Engineer: What surface of the target does this binder cover?

Analyst: A largely nonpolar helical stretch and the loops beside it, on a YqgE/AlgH family protein from a Verrucomicrobiota bacterium. The structures and outcomes here are all predictions from a modeled, scored interface, not measurements.

Engineer: The target sequence is: MDASKDDITNLSGNLLVAHPALRDPNFRRSILFISAHGAEIGALGVIINRPTNLCLADLATSEMADGLERVAVFHGGPVGSQDVSLLCFRWLKESMVVQANVGVEEAAAVLRAGSGEIRAYRGYAGWSPGQLESELQQHAWIVLPAQQEVFAEVNDGQQLWYRTVSRLGPAFHLLAQAPDDPSLN

The 63-residue starting minibinder is: MELSPAELVLRLLRAKFQDKDDDKALYYLVQVSEKSGLPVEKFIEEFKLDITIEEVEEYKARQ

Structure prediction before any mutation:
Amino acid sequence: MDASKDDITNLSGNLLVAHPALRDPNFRRSILFISAHGAEIGALGVIINRPTNLCLADLATSEMADGLERVAVFHGGPVGSQDVSLLCFRWLKESMVVQANVGVEEAAAVLRAGSGEIRAYRGYAGWSPGQLESELQQHAWIVLPAQQEVFAEVNDGQQLWYRTVSRLGPAFHLLAQAPDDPSLN
Amino acid sequence: MELSPAELVLRLLRAKFQDKDDDKALYYLVQVSEKSGLPVEKFIEEFKLDITIEEVEEYKARQ
């Protein structure tokens, strides 16, 4: 517990689940996948539970290769509104592998082979060095390993967030029901 | 109007981690445990409140 600063120096490959009390409208009730994190570089991630209902074909500036037209697009974060990145995830028996920043040729090959699922993220979230660690110490985020249940169904991103928080325990289940009424704070 | 269990948890967490007011945190901990029916241990464990059962019992005895 008290060694959390040293223990949280690299969260790449993990999820950040927004604490129910987090009020920043960019991240309220969000779940993020962290693609990079280091003490001197900061962190990068994408919101995984905010679908846009668009496909890559709908993006006017896409130079993506053929075979990616139907890849679903998510709102990945408030920074870099023109940046698109690809995540690949595969179900390997009872495990799940998530690969960030997949190139367009590899993504197309995954889809042709039927060996995984590809999702696109427009925009991202960024943290300056030390910033994510400070936010964790302030209890803004709950860290979870990447797991299939969080990625499997995202038609309702707030419901996915609610289920994810509720599975952490009965006290978290109560907290997840909290209203957004600032007069109670 | 009475606070819901969820609203009591929010006040508990604010008292403990933002205000750093242990008596207020104990108050809301007891209130939410009684209203929700969950034992105080669940809130202590899940939210890592660093509150002992002895502290809770001493608080309740003072009331």

Each mutant is made from the best design so far, the parent. What does Q18E, in binder helix 1, do?

Analyst: It is expected to enhance affinity and becomes the parent. Neither glutamine nor the negatively charged glutamate touches the target steadily in these models, and binder Glu7, Leu10 and Leu13 lose some packing, so the contacts don't explain the gain.

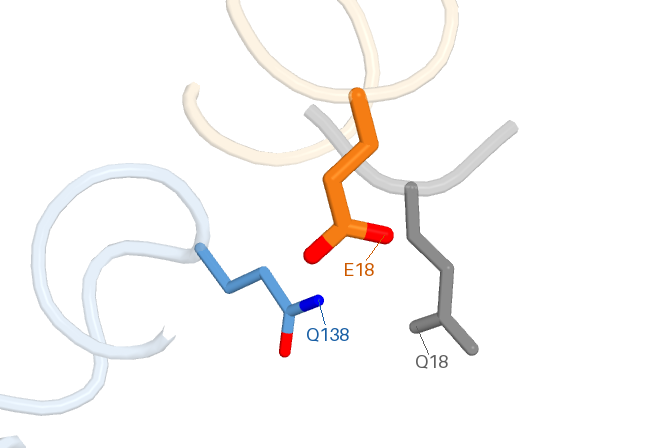
Q18E near target Gln138, with the old side chain gray, the new one orange and the target's residues blue. Each close-up shows one of several predicted models, with close polar atoms joined by dashes; the text goes by what most predictions agree on, which may be fewer bonds.

Engineer: What about E18I+L38A+F47W, spanning helix 1, a loop and helix 3?

Analyst: That mutant ranks far lower and cannot be placed reliably on the target. In the parent, binder Leu38 rests on target Pro170 and Leu174, and binder Phe47 on target Ala171 and Phe172. Shrinking one and enlarging the other may spoil the fit, but no substitution is isolated.

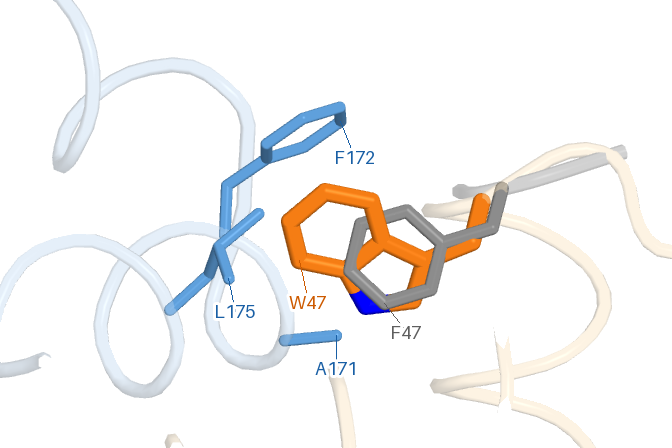
F47W, laid onto the parent's pose, with target Ala171, Phe172 and Leu175.

Engineer: And E46Y, in helix 3?

Analyst: It is computed to be strongly unfavorable, leaving the binding mode uncertain. Binder Glu46 lies against target Gly169 through Phe172 and hydrogen-bonds to the backbone of Ala171 and Phe172. A carboxylate suits the exposed amides at the start of a helix, and tyrosine probably cannot cap them in the same way.

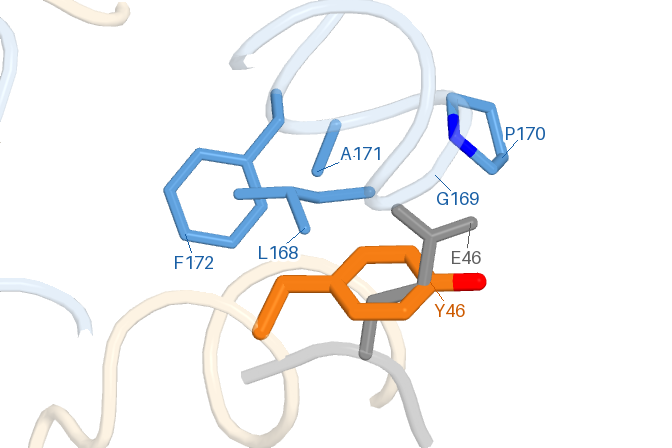
E46Y with target Leu168 through Phe172.

Engineer: How does L13I fare, in helix 1?

Analyst: It ranks higher and is carried forward. Leucine only grazes target His19, whereas isoleucine sits against both His19 and Leu175, suggesting that its branching fits better. Binder Glu7 also regains target Pro179, and binder Arg14 gains a hydrogen bond to the backbone of target Ala21.

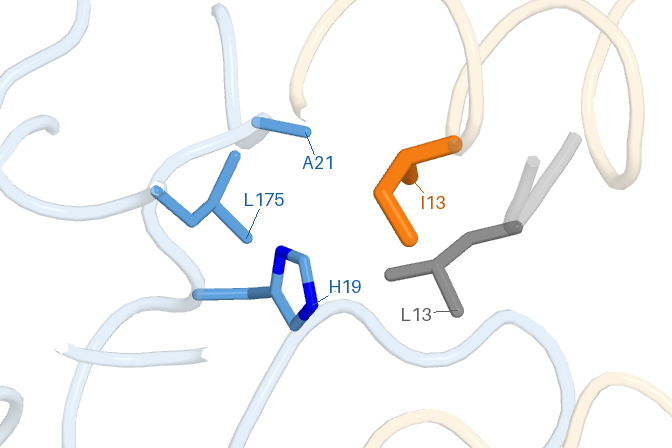
L13I with target His19, Ala21 and Leu175.

Engineer: What happens next door with R14K?

Analyst: It is expected to reduce affinity. Lysine keeps the charge but contacts target Asn185, giving up the Ala21 bond and the packing against Arg23. The parent's salt bridge between binder Glu18 and target Arg23 also disappears. Arginine's longer reach may organize this region, despite the like charge nearby.

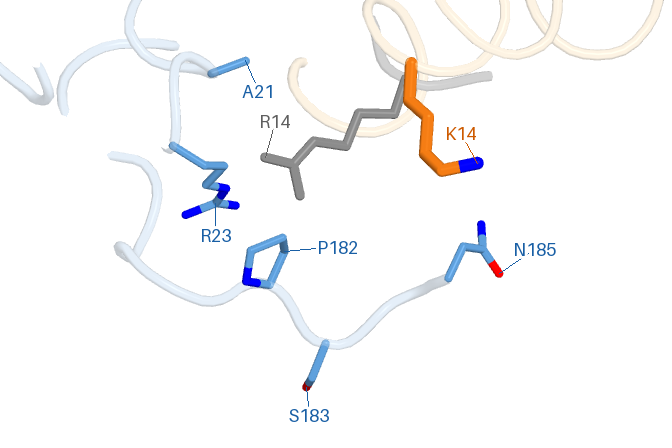
R14K with target Ala21, Arg23 and Asn185.

Engineer: And within M1Q+L10M+R14K?

Analyst: This mutant is inferior by the score. The binder's first residue stays clear of the target. In helix 1, Met10 keeps target Ala178 but trades Ala21 and Leu175 for Leu184, while Lys14 again lacks the backbone bond. Binder Phe47 also loses target Leu175. Since R14K is unfavorable alone, methionine need not be at fault.

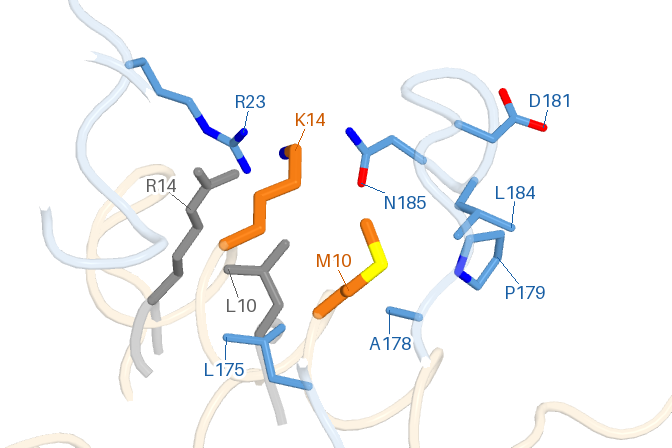
L10M+R14K with target Arg23, Leu175, Ala178, Leu184 and Asn185.

Engineer: What does F17Y+E18Y+F47R give?

Analyst: A much lower rank, with no trustworthy pose. In the parent, binder Phe17 meets target His139, Glu18 pairs with target Arg23, and Phe47 covers target Ala171, Phe172 and Leu175. Removing the ion pair and putting a charge on that nonpolar patch could both hurt.

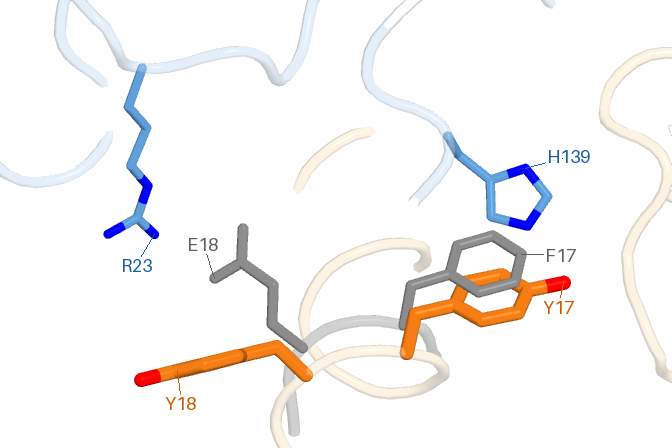
F17Y+E18Y, laid onto the parent's pose, with target Arg23 and His139.

Engineer: How about R11Q+R14K+E18F, all in helix 1?

Analyst: The combination is computed to be unfavorable. Binder Gln11 and Lys14 merely brush target Ser183, and Phe18 leans on target Ala21. That new packing apparently doesn't repay the lost backbone bond and salt bridge.

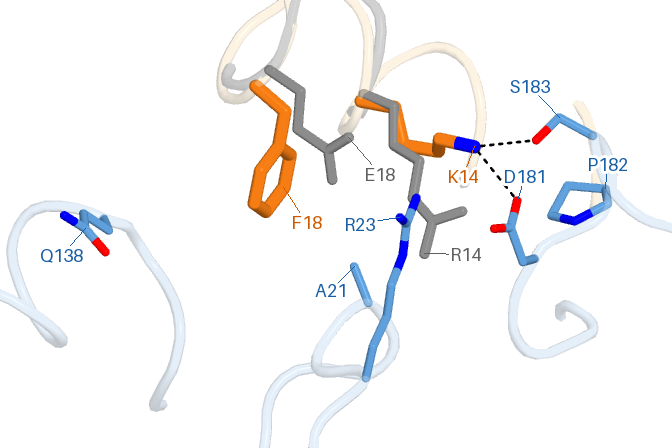
R14K+E18F with target Ala21, Arg23 and Ser183.

Engineer: What if the only substitution is E18G?

Analyst: Affinity is expected to drop sharply. Glycine cannot pair with target Arg23, and binder Arg14 loses its bond to target Ala21, so the two polar links may support each other. Glycine could also loosen the helix.

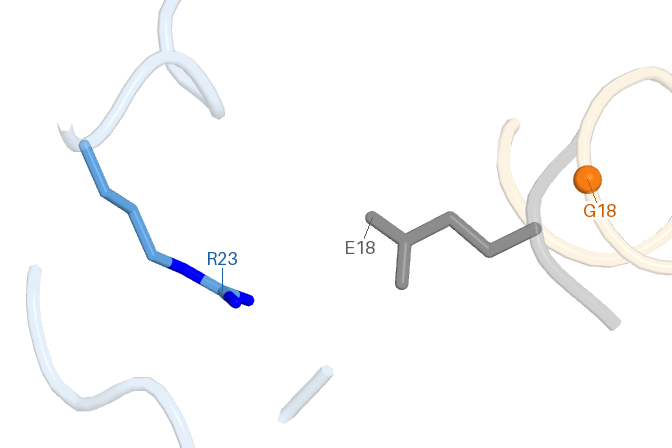
E18G with target Arg23.

Engineer: And Y59W, in helix 4?

Analyst: It ranks about level, so the parent stays. Neither aromatic ring makes lasting contact with the target, which probably explains the indifference.

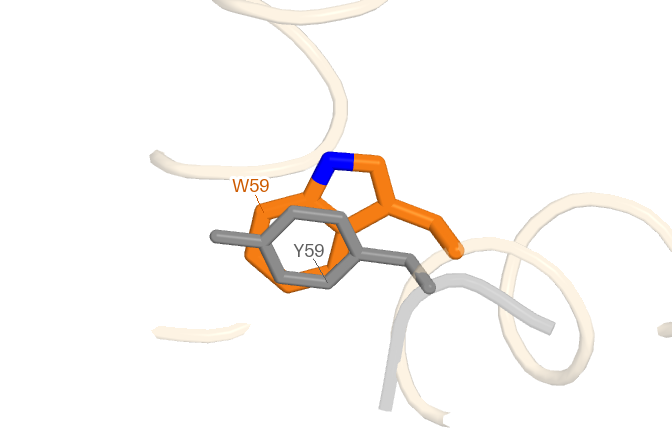
Y59W, with no target residue close enough to draw.

Engineer: What comes of R14F?

Analyst: It ranks lower. The ring lies against target Ala21, Arg23 and Pro182 but cannot donate arginine's hydrogen bond. Binder Arg11 gains a bond to the backbone of target Asn185, seemingly without compensating. As with lysine, the missing Ala21 bond is a plausible cause.

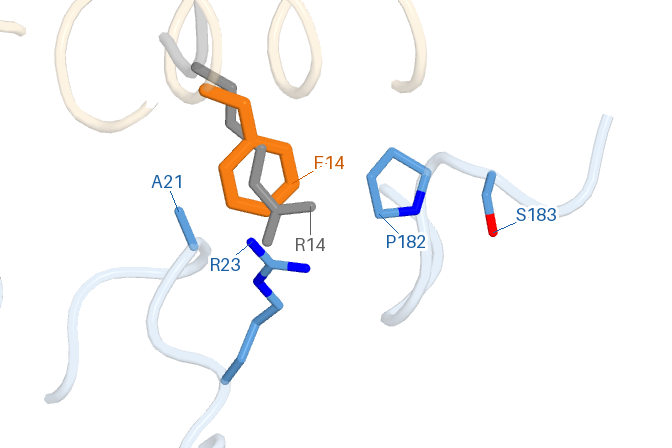
R14F with target Ala21, Arg23 and Pro182.

Engineer: How does F17Y do alone?

Analyst: It is computed to be neutral and isn't kept. Either ring rests on target His139, so this helix 1 site seems to tolerate the hydroxyl. A new bond from binder Arg11 to the backbone of target Leu184 brings no evident benefit.

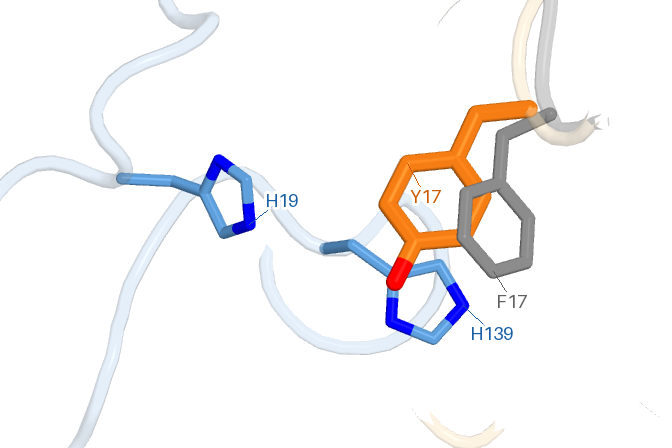
F17Y with target His19 and His139.

Engineer: And V9I+E18Q+F43Y?

Analyst: By the score, it is far inferior. Binder Ile9 keeps valine's contacts with target Leu174 and Leu175, while Tyr43, in helix 3, keeps target Ala171 but loses Leu174. Neutral Gln18 forms no salt bridge, and binder Arg14 loses its backbone bond. That echoes E18G, though the other substitutions may contribute.

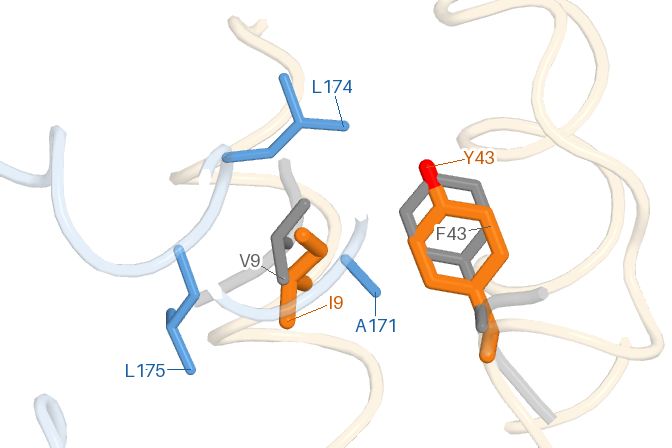
V9I+F43Y with target Ala171, Leu174 and Leu175.

Engineer: What about L38I, in the loop?

Analyst: Predicted affinity is essentially unchanged, and the parent stands. Isoleucine holds target Pro170 but not Leu174, and binder Lys42 now reaches Pro170. Binder Arg14 loses its bond to target Ala21 here too, so that loss isn't always costly.

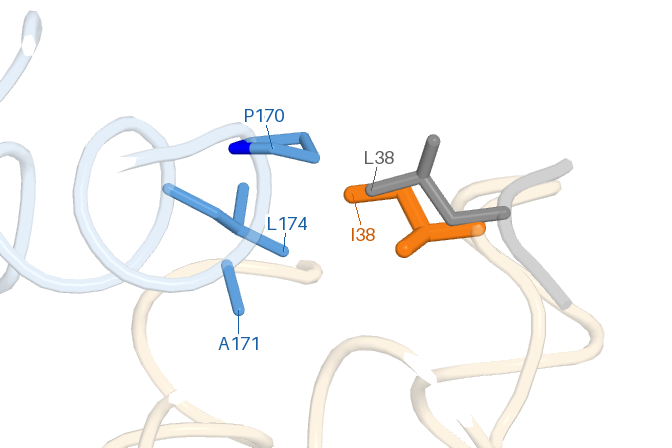
L38I with target Pro170, Ala171 and Leu174.

Engineer: Where does M1Q+V9A+L10M land?

Analyst: It is superior by the score and becomes the parent. Binder Gln1 makes no steady contact, and the smaller Ala9 keeps target Leu175 while releasing Leu174. Met10 retains leucine's contacts with target Ala21, Leu175 and Ala178 and adds Pro20, and binder Arg14 gains packing against Ala21. Flexible methionine may fill the space between the target's loop and helix better, but the credit can't be divided.

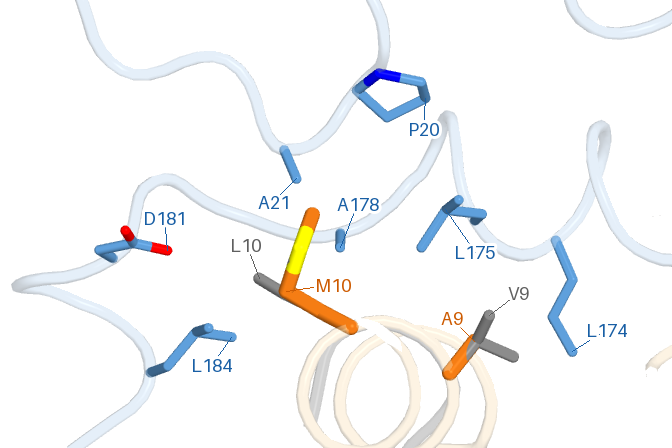
V9A+L10M with target Pro20, Ala21, Leu174, Leu175 and Ala178.

Engineer: How about F17Y+E18S+L38D?

Analyst: This mutant is expected to reduce affinity greatly. Binder Tyr17 still meets target His139, but Ser18 loses target Arg23, Asp38 leaves target Pro170, and Arg14 lets go of target Ala21. F17Y is neutral in the earlier parent, so suspicion falls on the missing salt bridge and the charge replacing a nonpolar contact.

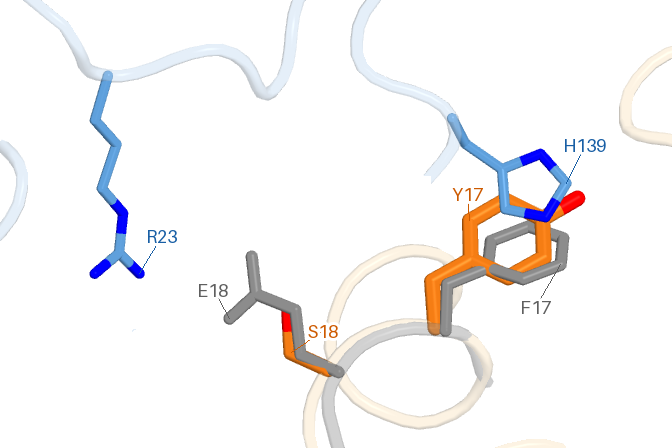
F17Y+E18S with target Arg23 and His139.

Engineer: And M10L+K42V+E46K?

Analyst: It ranks far lower, and its modeled placement is unreliable. Position 10 reverts to leucine, which earlier parents accommodate, and binder Lys42, in helix 3, only skims target Pro170 and Ala171. Lysine at 46 cannot accept glutamate's backbone hydrogen bonds, making it the likeliest cause, though an unproven one.

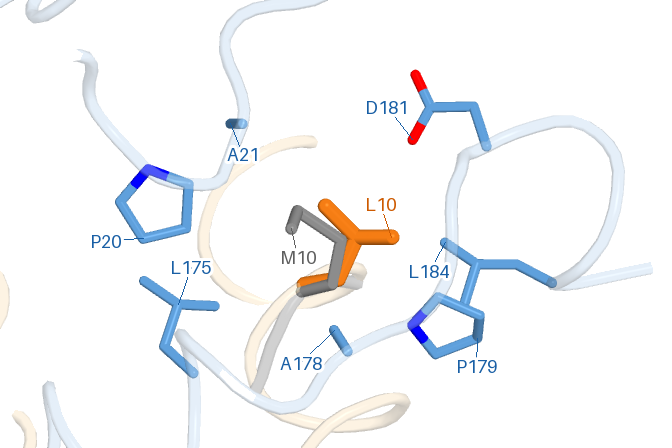
M10L, laid onto the parent's pose, with target Pro20, Ala21, Leu175 and Ala178.

Engineer: What does A6P+V30S+E46Y do?

Analyst: It is computed to be unfavorable. Binder Pro6, in helix 1, adds target Leu174 to alanine's contacts with Gln177 and Ala178, while position 30, in helix 2, stays off the interface. Binder Tyr46 covers target Gly169 through Phe172 without the backbone bonds, suggesting that packing alone doesn't replace them.

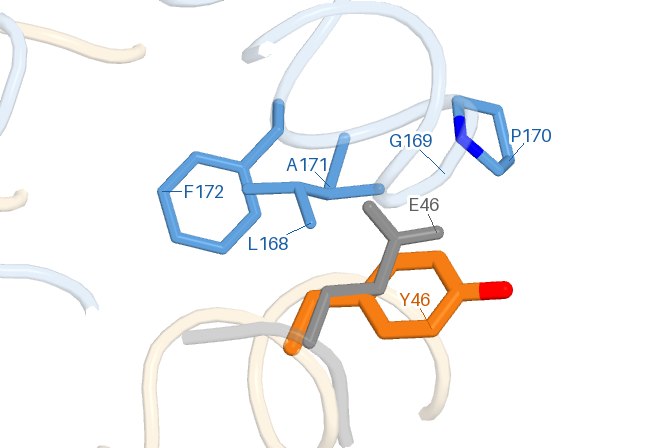
E46Y in the triple mutant, with target Leu168 through Phe172.

Engineer: Which design is best overall?

Analyst: The one carrying M1Q+V9A+L10M+L13I+Q18E. It ranks far higher than the start, and its interface is predicted with confidence. Its sequence is: QELSPAELAMRLIRAKFEDKDDDKALYYLVQVSEKSGLPVEKFIEEFKLDITIEEVEEYKARQ

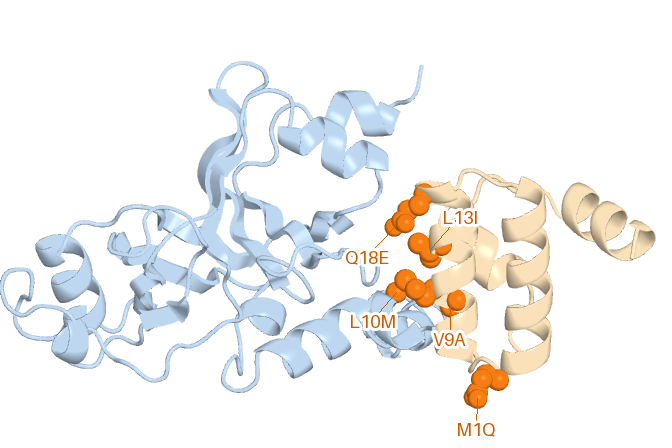
The final complex, target pale blue and binder pale orange, with side chains that differ from the start as orange spheres.

Engineer: So what does this target want from a binder?

Analyst: The predictions favor a nonpolar center with polar anchors on either side. Binder Ala9, Met10, Ile13, Phe43 and Phe47 cover the surface around target Ala171, Leu175 and the His19 to Ala21 loop, with isoleucine preferred over leucine at 13, and alanine and methionine supported only in combination. Binder position 17 accepts phenylalanine or tyrosine against target His139, and 38 accepts leucine or isoleucine against target Pro170.

For anchors, they favor binder Glu46 on the backbone of target Ala171 and Phe172, Glu18 opposite target Arg23, and Arg14 reaching the backbone of target Ala21. Every mutant that gives up one of these three residues ranks lower, even with a swap as mild as arginine to lysine. On weaker evidence from combined substitutions, they also disfavor a small or charged residue at 38, and tryptophan or arginine at 47.